Q: What surface does this minibinder cover on its target, phospholipase A2 from octopus?

A: It covers a patch of helices and loops where aromatic side chains lie among polar and charged ones. Every structure and binding effect described here is computed rather than measured.

Q: The target sequence is: MFQHLLVLFLGCFLTTDGLITEKRSLDSFGEMIQSETGRNPFDFNGYGKWCGFGGSGDPVDSIDNCCRNHDHCYERVNRAECDSLTHTKVYFASYHWYKHQGLIYCLNNNECQQATCMCDKAAATCFHDHLADYNVWNQSHLAKILGGLFKHHHG

The starting binder is: NLEEVHEALEKLLEKVKKKDEITEEDKKELRKLVRDLAKALKEKGGPEMAVIIEGPTAKIIAEIKDDKLGKDKFIEVIQELIEIYEDNANN

Computed backbone of the complex, before any changes:
């Protein structure tokens, strides 16, 4: 799990371009999080009990509760709009979204893509609304170390 | 690339439909195609996509390894992967 964070962080240079009519279809949840919070989307990976793959128990804070609701949203969608044999289809969905006057819109999608987009919108909005509660000590130890090693330096 | 994986999935689907039972070679081929699909999706979606689909990809591969996997369920997994391709190729 945490080895993926190191590899992705080292090899990742995200260039995002917010177009007025259409967003890049494959820059979905991470770009949405960055648009809403201004933070690196990886700040929300390995956080609390629910942010990342899997989850259980009571959330450690409001950010973690955003993730729990997101996980539950995906679980519901996987058995409804994205129903499939493996119950994994929601994780592979690529959808269209755009932002206008500060609001996220999910449009031009099939049923599964639309439902996935709405789950992601709710989570990104939730992160924005609770961003002041973000606590680096609730992110996993390995993710804290990796984040510290790759912090941006300003000249 | 996504299109190459799609073509291979369709080819495997047609081959398996003509068989009475699936073989270990068929399962190995499908597991490879799942990994290839995930790789192509990660390249298009970037590092956030890579994190999101890691667990789900492993789950699909584990289901293909299941000794109880029959022909009908094997075909359903192939069809599900083709649907994943279609959702990502059109958006």
């Amino acid at each position: 799990m945490f080895q993926h964070l190191l590899v992705l962080f080292l090899g990742c240079f995200l260039t995002t371009d917010g177009l007025i009519t259409e967003k890049r279809s494959l820059d979905s949840f991470g770009e949405m999080i960055q648009s809403e919070t201004g933070r690196n989307p990886f700040d929300f990976n390995g956080y609390g009990k629910w942010c990342g793959f899997g989850g259980s128990g009571d959330p450690v804070d409001s950010i973690d509760n955003c993730c729990r609701n997101h996980d539950h949203c995906y679980e519901r969608v996987n058995r409804a709009e994205c129903d499939s044999l493996t119950h994994t289809k929601v994780y592979f969905a690529s959808y269209h979204w755009y932002k206008h006057q500060g609001l996220i819109y999910c449009l031009n999608n099939n049923e599964c893509q639309q439902a996935t987009c709405m789950c992601d919108k709710a989570a990104a909005t939730c992160f924005h609304d609770h961003l002041a509660d973000y606590n680096v000590w609730n992110q996993s130890h390995l993710a804290k170390i990796l984040g510290g090693l790759f912090k941006h330096h300003h000249g | 690339n996504l299109e190459e994986v799609h073509e291979a999935l369709e080819k495997l689907l047609e081959k398996v439909k003509k068989k009475d039972e699936i073989t270990e070679e068929d399962k190995k081929e499908l597991r490879k195609l799942v990994r290839d699909l995930a790789k192509a999706l990660k390249e298009k979606g970037g590092p956030e996509m890579a994190v999101i689909i890691e667990g789900p990809t492993a789950k699909i591969i584990a289901e293909i390894k299941d000794d109880k996997l029959g022909k009908d369920k094997f075909i359903e997994v192939i069809q599900e992967l083709i649907e994943i391709y279609e959702d990502n190729a059109n958006n």

The first round makes two edits to the binder, I52F and E76K. Is there any binding penalty?

A: None; the prediction is a large bonus, and both edits carry forward. In the binder's third helix, Ile52 rests against target Phe29 and Tyr91, and Phe52 also reaches target Tyr74. Binder position 76, in the fourth helix, only grazes target Leu85 with either side chain. Better filling of an aromatic pocket is a plausible explanation, but neither edit is tested alone.

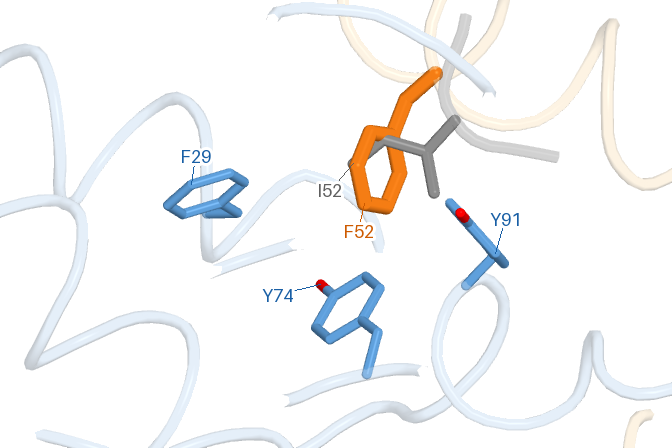
I52F beside target Phe29, Tyr74 and Tyr91, with the old side chain gray, the new one orange and target residues blue. Dashes in these pictures mark polar contacts in a single prediction; some don't hold up in repeat predictions, and the text doesn't count them.

Q: Do G55Y and N88I together reduce how well that design holds onto the target?

A: Yes, the predicted hold is greatly reduced, so neither stays. Binder Gly55, in the third helix, skims target Phe53. Binder Asn88, in the fourth, touches target Leu26 and hydrogen-bonds to the backbone of target Phe92. The variant cannot be placed reliably, though added bulk and the loss of a polar side chain could both contribute.

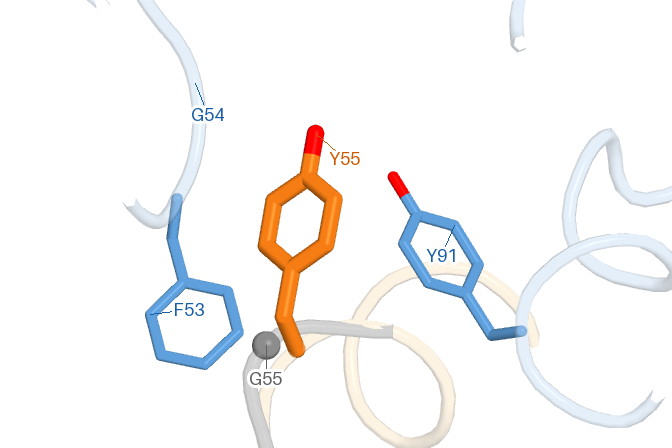
G55Y near target Phe53, Gly54 and Tyr91.

Q: Does V51F with E63D weaken the interaction?

A: Yes, the modelled interaction weakens, and the pair is set aside. Both sit in the third helix. Binder Phe51 keeps valine's contact with target Phe42 and adds target Leu146, while the shorter binder Asp63 nearly loses glutamate's contact with target Thr86. That retreat may matter, but the two effects cannot be separated.

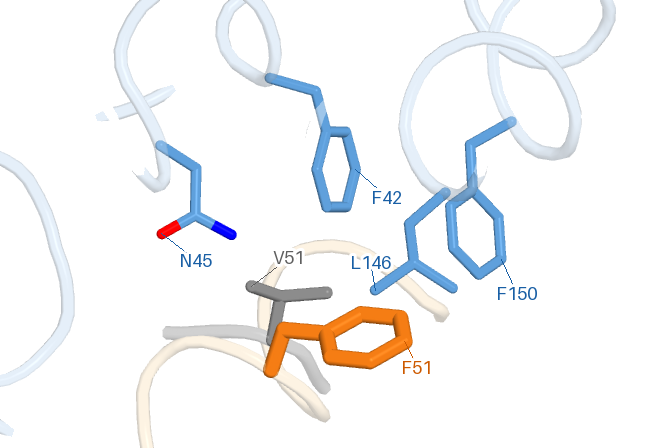
V51F with target Phe42, Asn45, Leu146 and Phe150.

Q: Would you keep or drop a variant with I60L and E80T?

A: Drop it; predicted binding suffers badly. Binder Ile60, in the third helix, fits against target Thr86, Thr88 and Phe92. Binder Glu80, in the fourth, hydrogen-bonds to a target loop through Ser84, Thr86 and the backbone of Leu85. No dependable arrangement emerges for the variant. Threonine may be too short for those bonds, and leucine's different branching may fit poorly.

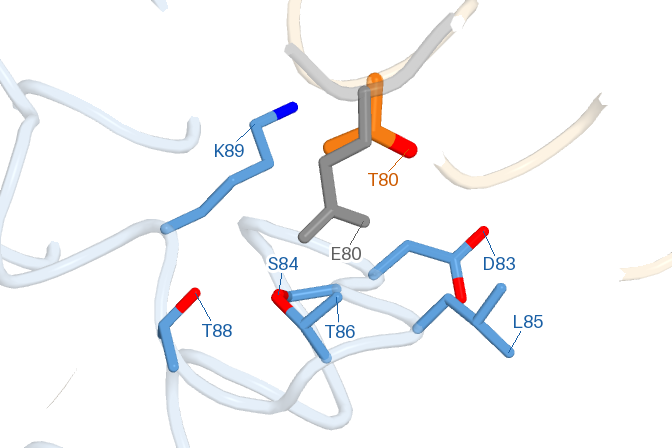
E80T laid onto the earlier design's pose, by target Ser84, Leu85, Thr86 and Lys89.

Q: Any binding penalty from D87Y alone?

A: Yes, a large predicted penalty, so aspartate stays. Binder Asp87, in the fourth helix, hydrogen-bonds to target Gln113 and the backbone of target Ser94. With tyrosine, the binder's placement becomes uncertain. This polar site probably suits a compact hydrogen-bond acceptor better than a bulky ring.

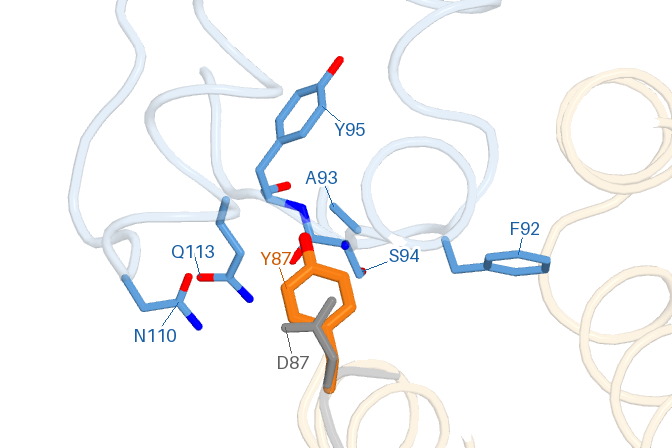
D87Y overlaid on the earlier design's pose, near target Ser94, Asn110 and Gln113.

Q: Does E63I loosen the binder's hold?

A: No, the computed hold becomes firmer, making this the best design so far. Binder position 63 touches target Thr86 both before and after, so the contacts alone don't explain the gain. Isoleucine may offer the threonine's methyl group a better nonpolar partner, without the cost of shielding a charge from water.

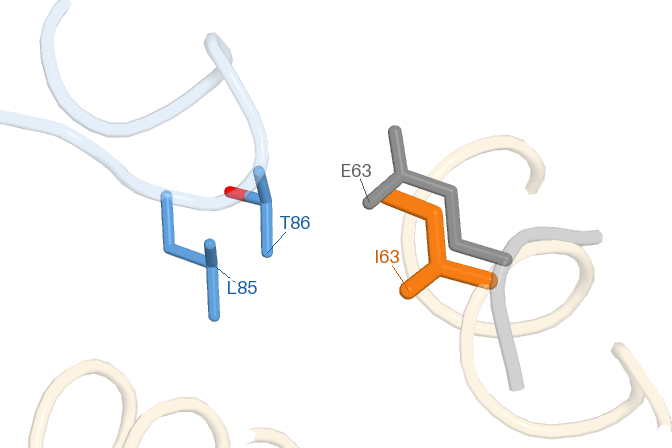
E63I next to target Leu85 and Thr86.

Q: Does M49A weaken the interaction between binder and target?

A: No, the predicted interaction is essentially unaffected, and the edit is not carried forward. Binder Met49, in the third helix, has no consistent target partner in this design, while alanine there touches target Leu26. The long side chain appears dispensable at this stage.

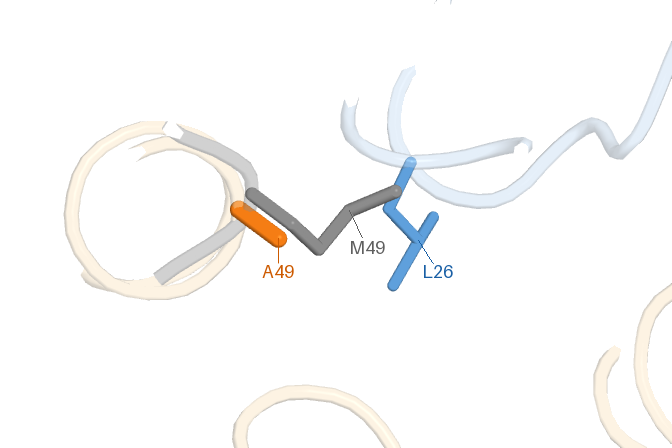
M49A beside target Leu26.

Q: Would you keep the E80D variant or drop it?

A: Drop it; binding is expected to suffer greatly. Binder Asp80 retains the hydrogen bond to the backbone of target Leu85, but loses glutamate's bonds to target Ser84 and Thr86 and its contact with target Lys89. Aspartate has the same charge and is one methylene shorter, so this round suggests that reach is crucial.

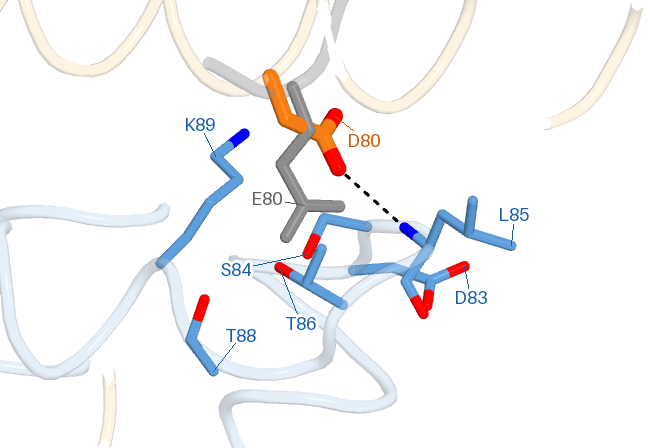
E80D with target Ser84, Leu85, Thr86 and Lys89.

Q: Does N91Q carry any binding penalty?

A: None is predicted, and no bonus either, so asparagine remains. Binder Asn91, at the chain's end, touches target Leu26 and hydrogen-bonds to target Ser94 and His96. Glutamine keeps only target Ser94 as a partner, bonding to its backbone. Chain ends are often mobile, which may make the lost contacts cheap.

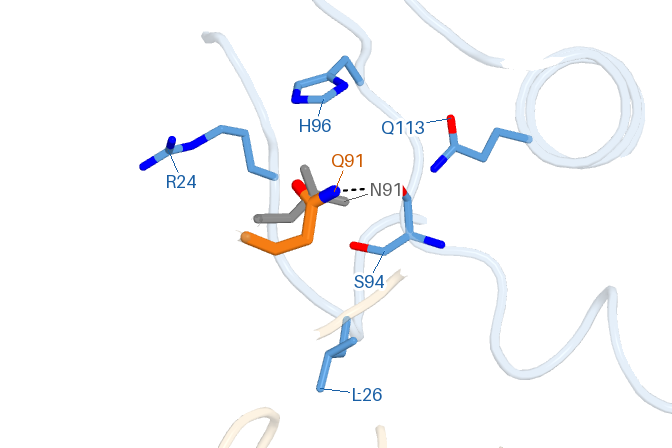
N91Q near target Leu26, Ser94 and His96.

Q: Does I60A reduce how well the binder holds on?

A: Yes, the modelled hold falls sharply, and the edit is rejected. Alanine removes most of the binder side chain that meets target Thr86, Thr88 and Phe92. The variant has no trustworthy pose, but the likely cause is a gap where isoleucine supplies close nonpolar contact.

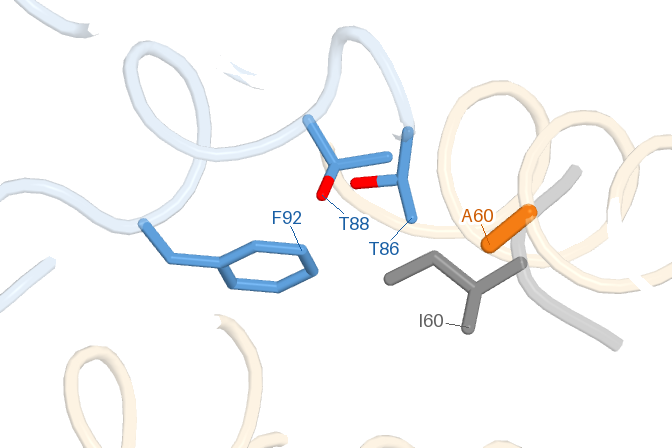
I60A facing target Thr86, Thr88 and Phe92.

Q: Do P56Y and E80W weaken the interaction?

A: Yes, severely in the prediction, so both are discarded. Binder Pro56, in the third helix, nestles among target Phe53, Thr88, Tyr91 and Phe92, where tyrosine may not fit. Tryptophan at binder position 80 removes the carboxylate that bonds to the target loop. The new contacts are uncertain, and either edit could be responsible.

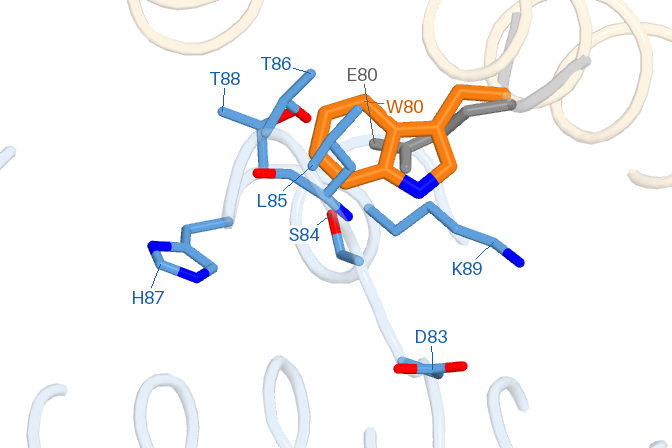
E80W laid onto the earlier design's pose, beside target Ser84, Thr86 and His87.

Q: And E80W paired with I60E: keep or drop?

A: Drop it; computed binding is far poorer than for the best design so far. Along with losing binder Glu80's carboxylate, the variant puts a charge where binder Ile60 meets the ring of target Phe92. Both changes look unfavorable, although there is no reliable structure to show what each does.

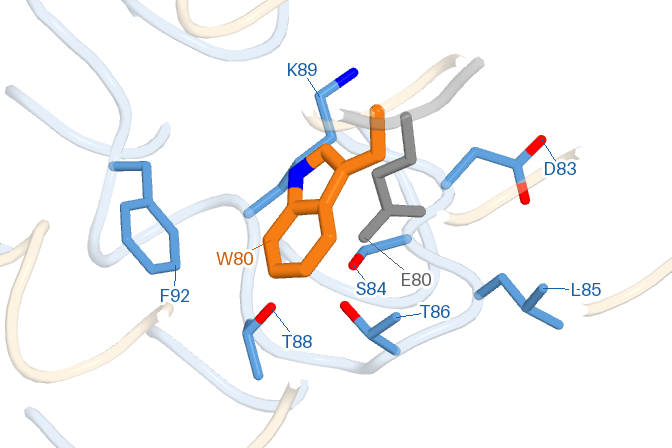
E80W overlaid on the earlier design's pose, with target Ser84, Thr86, Lys89 and Phe92.

Q: Any penalty from G55Y by itself?

A: Yes, a predicted penalty, so glycine stays. Binder Tyr55 lies against target Phe53 and Tyr91, where glycine makes hardly any contact. However, binder Phe52 loses target Phe29 and Tyr74, and binder Pro47 loses target Phe150. The new ring seems to gain its contacts at its neighbors' expense. The loss is milder than with G55Y and N88I together, suggesting that N88I adds harm in that pair.

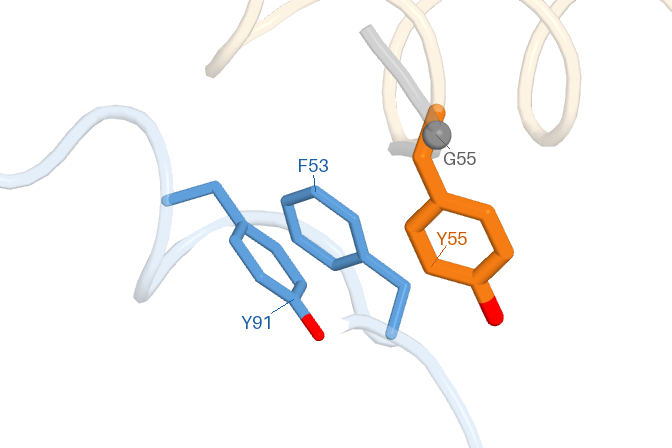
G55Y with target Phe53 and Tyr91.

Q: Do K59Y and I84Y reduce the binder's hold on the target?

A: Yes, the expected hold is much weaker, and neither is retained. Binder Lys59, in the third helix, lies along target Phe53 and Thr88, and binder Ile84, in the fourth, meets target Phe92. The variant finds no convincing placement. Crowding by either tyrosine is possible, since an aromatic neighbor does not guarantee room for another ring.

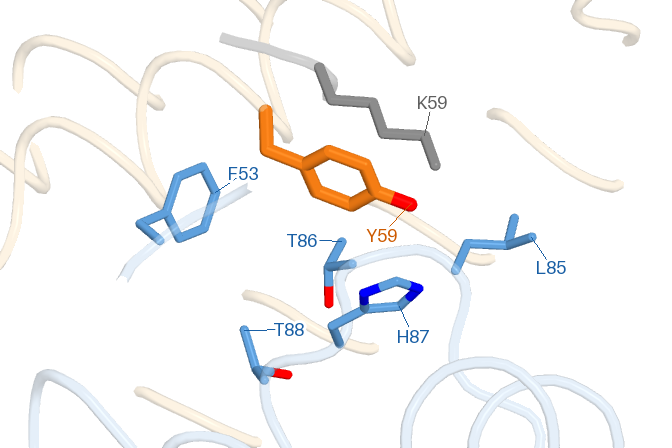
K59Y near target Phe53, Thr86 and Thr88.

Q: Does combining L41Y with P56M weaken the interaction?

A: Yes, the predicted interaction weakens greatly, so the pair is dropped. Binder Leu41, in the second helix, touches target Phe92, whereas tyrosine there finds no lasting partner. Binder Met56 keeps proline's contacts with target Thr88, Tyr91 and Phe92 but loses target Phe53. The binder also shifts, so that its Lys76 forms a salt bridge with target Asp83 while its third helix loses contacts with target Phe42 and Phe150. One or both larger side chains may push it out of place.

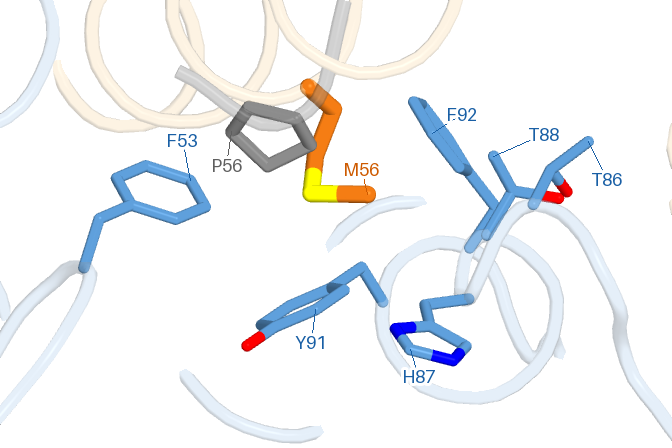
P56M, with the old binder laid onto the new pose, among target Phe53, Thr88, Tyr91 and Phe92.

Q: Would you keep or drop E48H?

A: Keep it; predicted binding improves, and it becomes the best design so far. Binder Glu48, early in the third helix, touches target Pro41 and Phe42 and hydrogen-bonds to target His154. Histidine instead hydrogen-bonds to target Asp27 and sits against target Gly30 and Pro41. The backbone of binder Met49 also gains a bond to that aspartate. Replacing a negative charge with a hydrogen-bond donor plausibly makes the acidic side chain easier to approach.

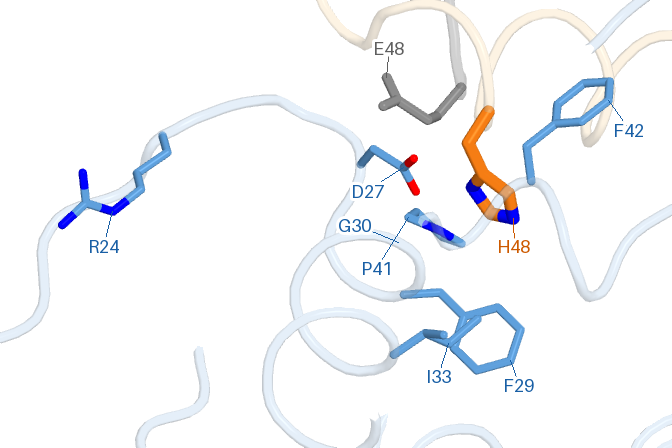
E48H beside target Asp27, Gly30, Pro41 and Phe42.

Q: Any binding penalty from G45P with N88S?

A: Yes, a large computed penalty, and neither edit is kept. Binder Gly45, in the second helix, brushes target Ser25, Leu26 and Asp27, while binder Asn88 touches target Leu26 and bonds to the backbone of target Phe92. Neither replacement makes a stable contact, the binder moves, and its His48 loses the bond to target Asp27. Proline may distort the helix and serine may fall short, but their shares are unknown.

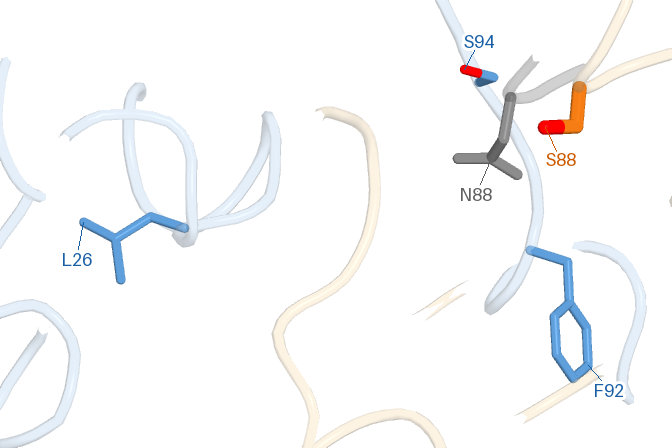
N88S near target Leu26, Phe92 and Ser94.

Q: Which design is best overall?

A: The one carrying I52F, E76K, E63I and E48H, which is predicted to bind far better than the start and has a confidently modelled interface.

Its sequence is: NLEEVHEALEKLLEKVKKKDEITEEDKKELRKLVRDLAKALKEKGGPHMAVFIEGPTAKIIAIIKDDKLGKDKFIKVIQELIEIYEDNANN

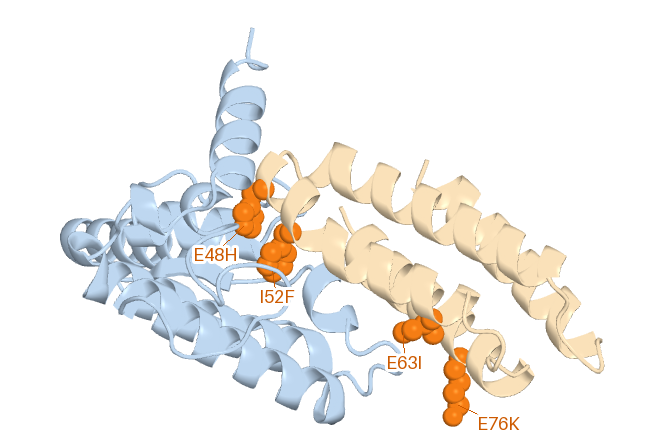
The final complex, with the target pale blue, the binder pale orange and side chains that differ from the start as orange spheres.

Q: What does this target want from a binder?

A: The predictions favor a closely fitted nonpolar center. Binder Leu41, Ile53, Pro56, Ile60 and Ile84 gather around target Phe92, with the clearest evidence for keeping the bulk of binder Ile60. Isoleucine is favored over glutamate at binder position 63. Phenylalanine at 52 appears to suit the pocket of target Phe29, Tyr74 and Tyr91, though its gain comes paired with E76K.

Around that center, they favor polar side chains with suitable reach: binder Glu80 for target Ser84 and Thr86, binder His48 for target Asp27, binder Asp87 near target Asn110 and Gln113, and probably binder Asn88 for the backbone of target Phe92. Binder positions 49 and 91 tolerate the replacements tried.

They disfavor shortening binder Ile60 or Glu80 and putting tyrosine at binder positions 55 or 87. Larger side chains at 41, 56, 59 and 84, and proline at 45, are suspect too, but appear only in paired edits. A new contact seems to help little if making it dislodges the well-fitted ones nearby.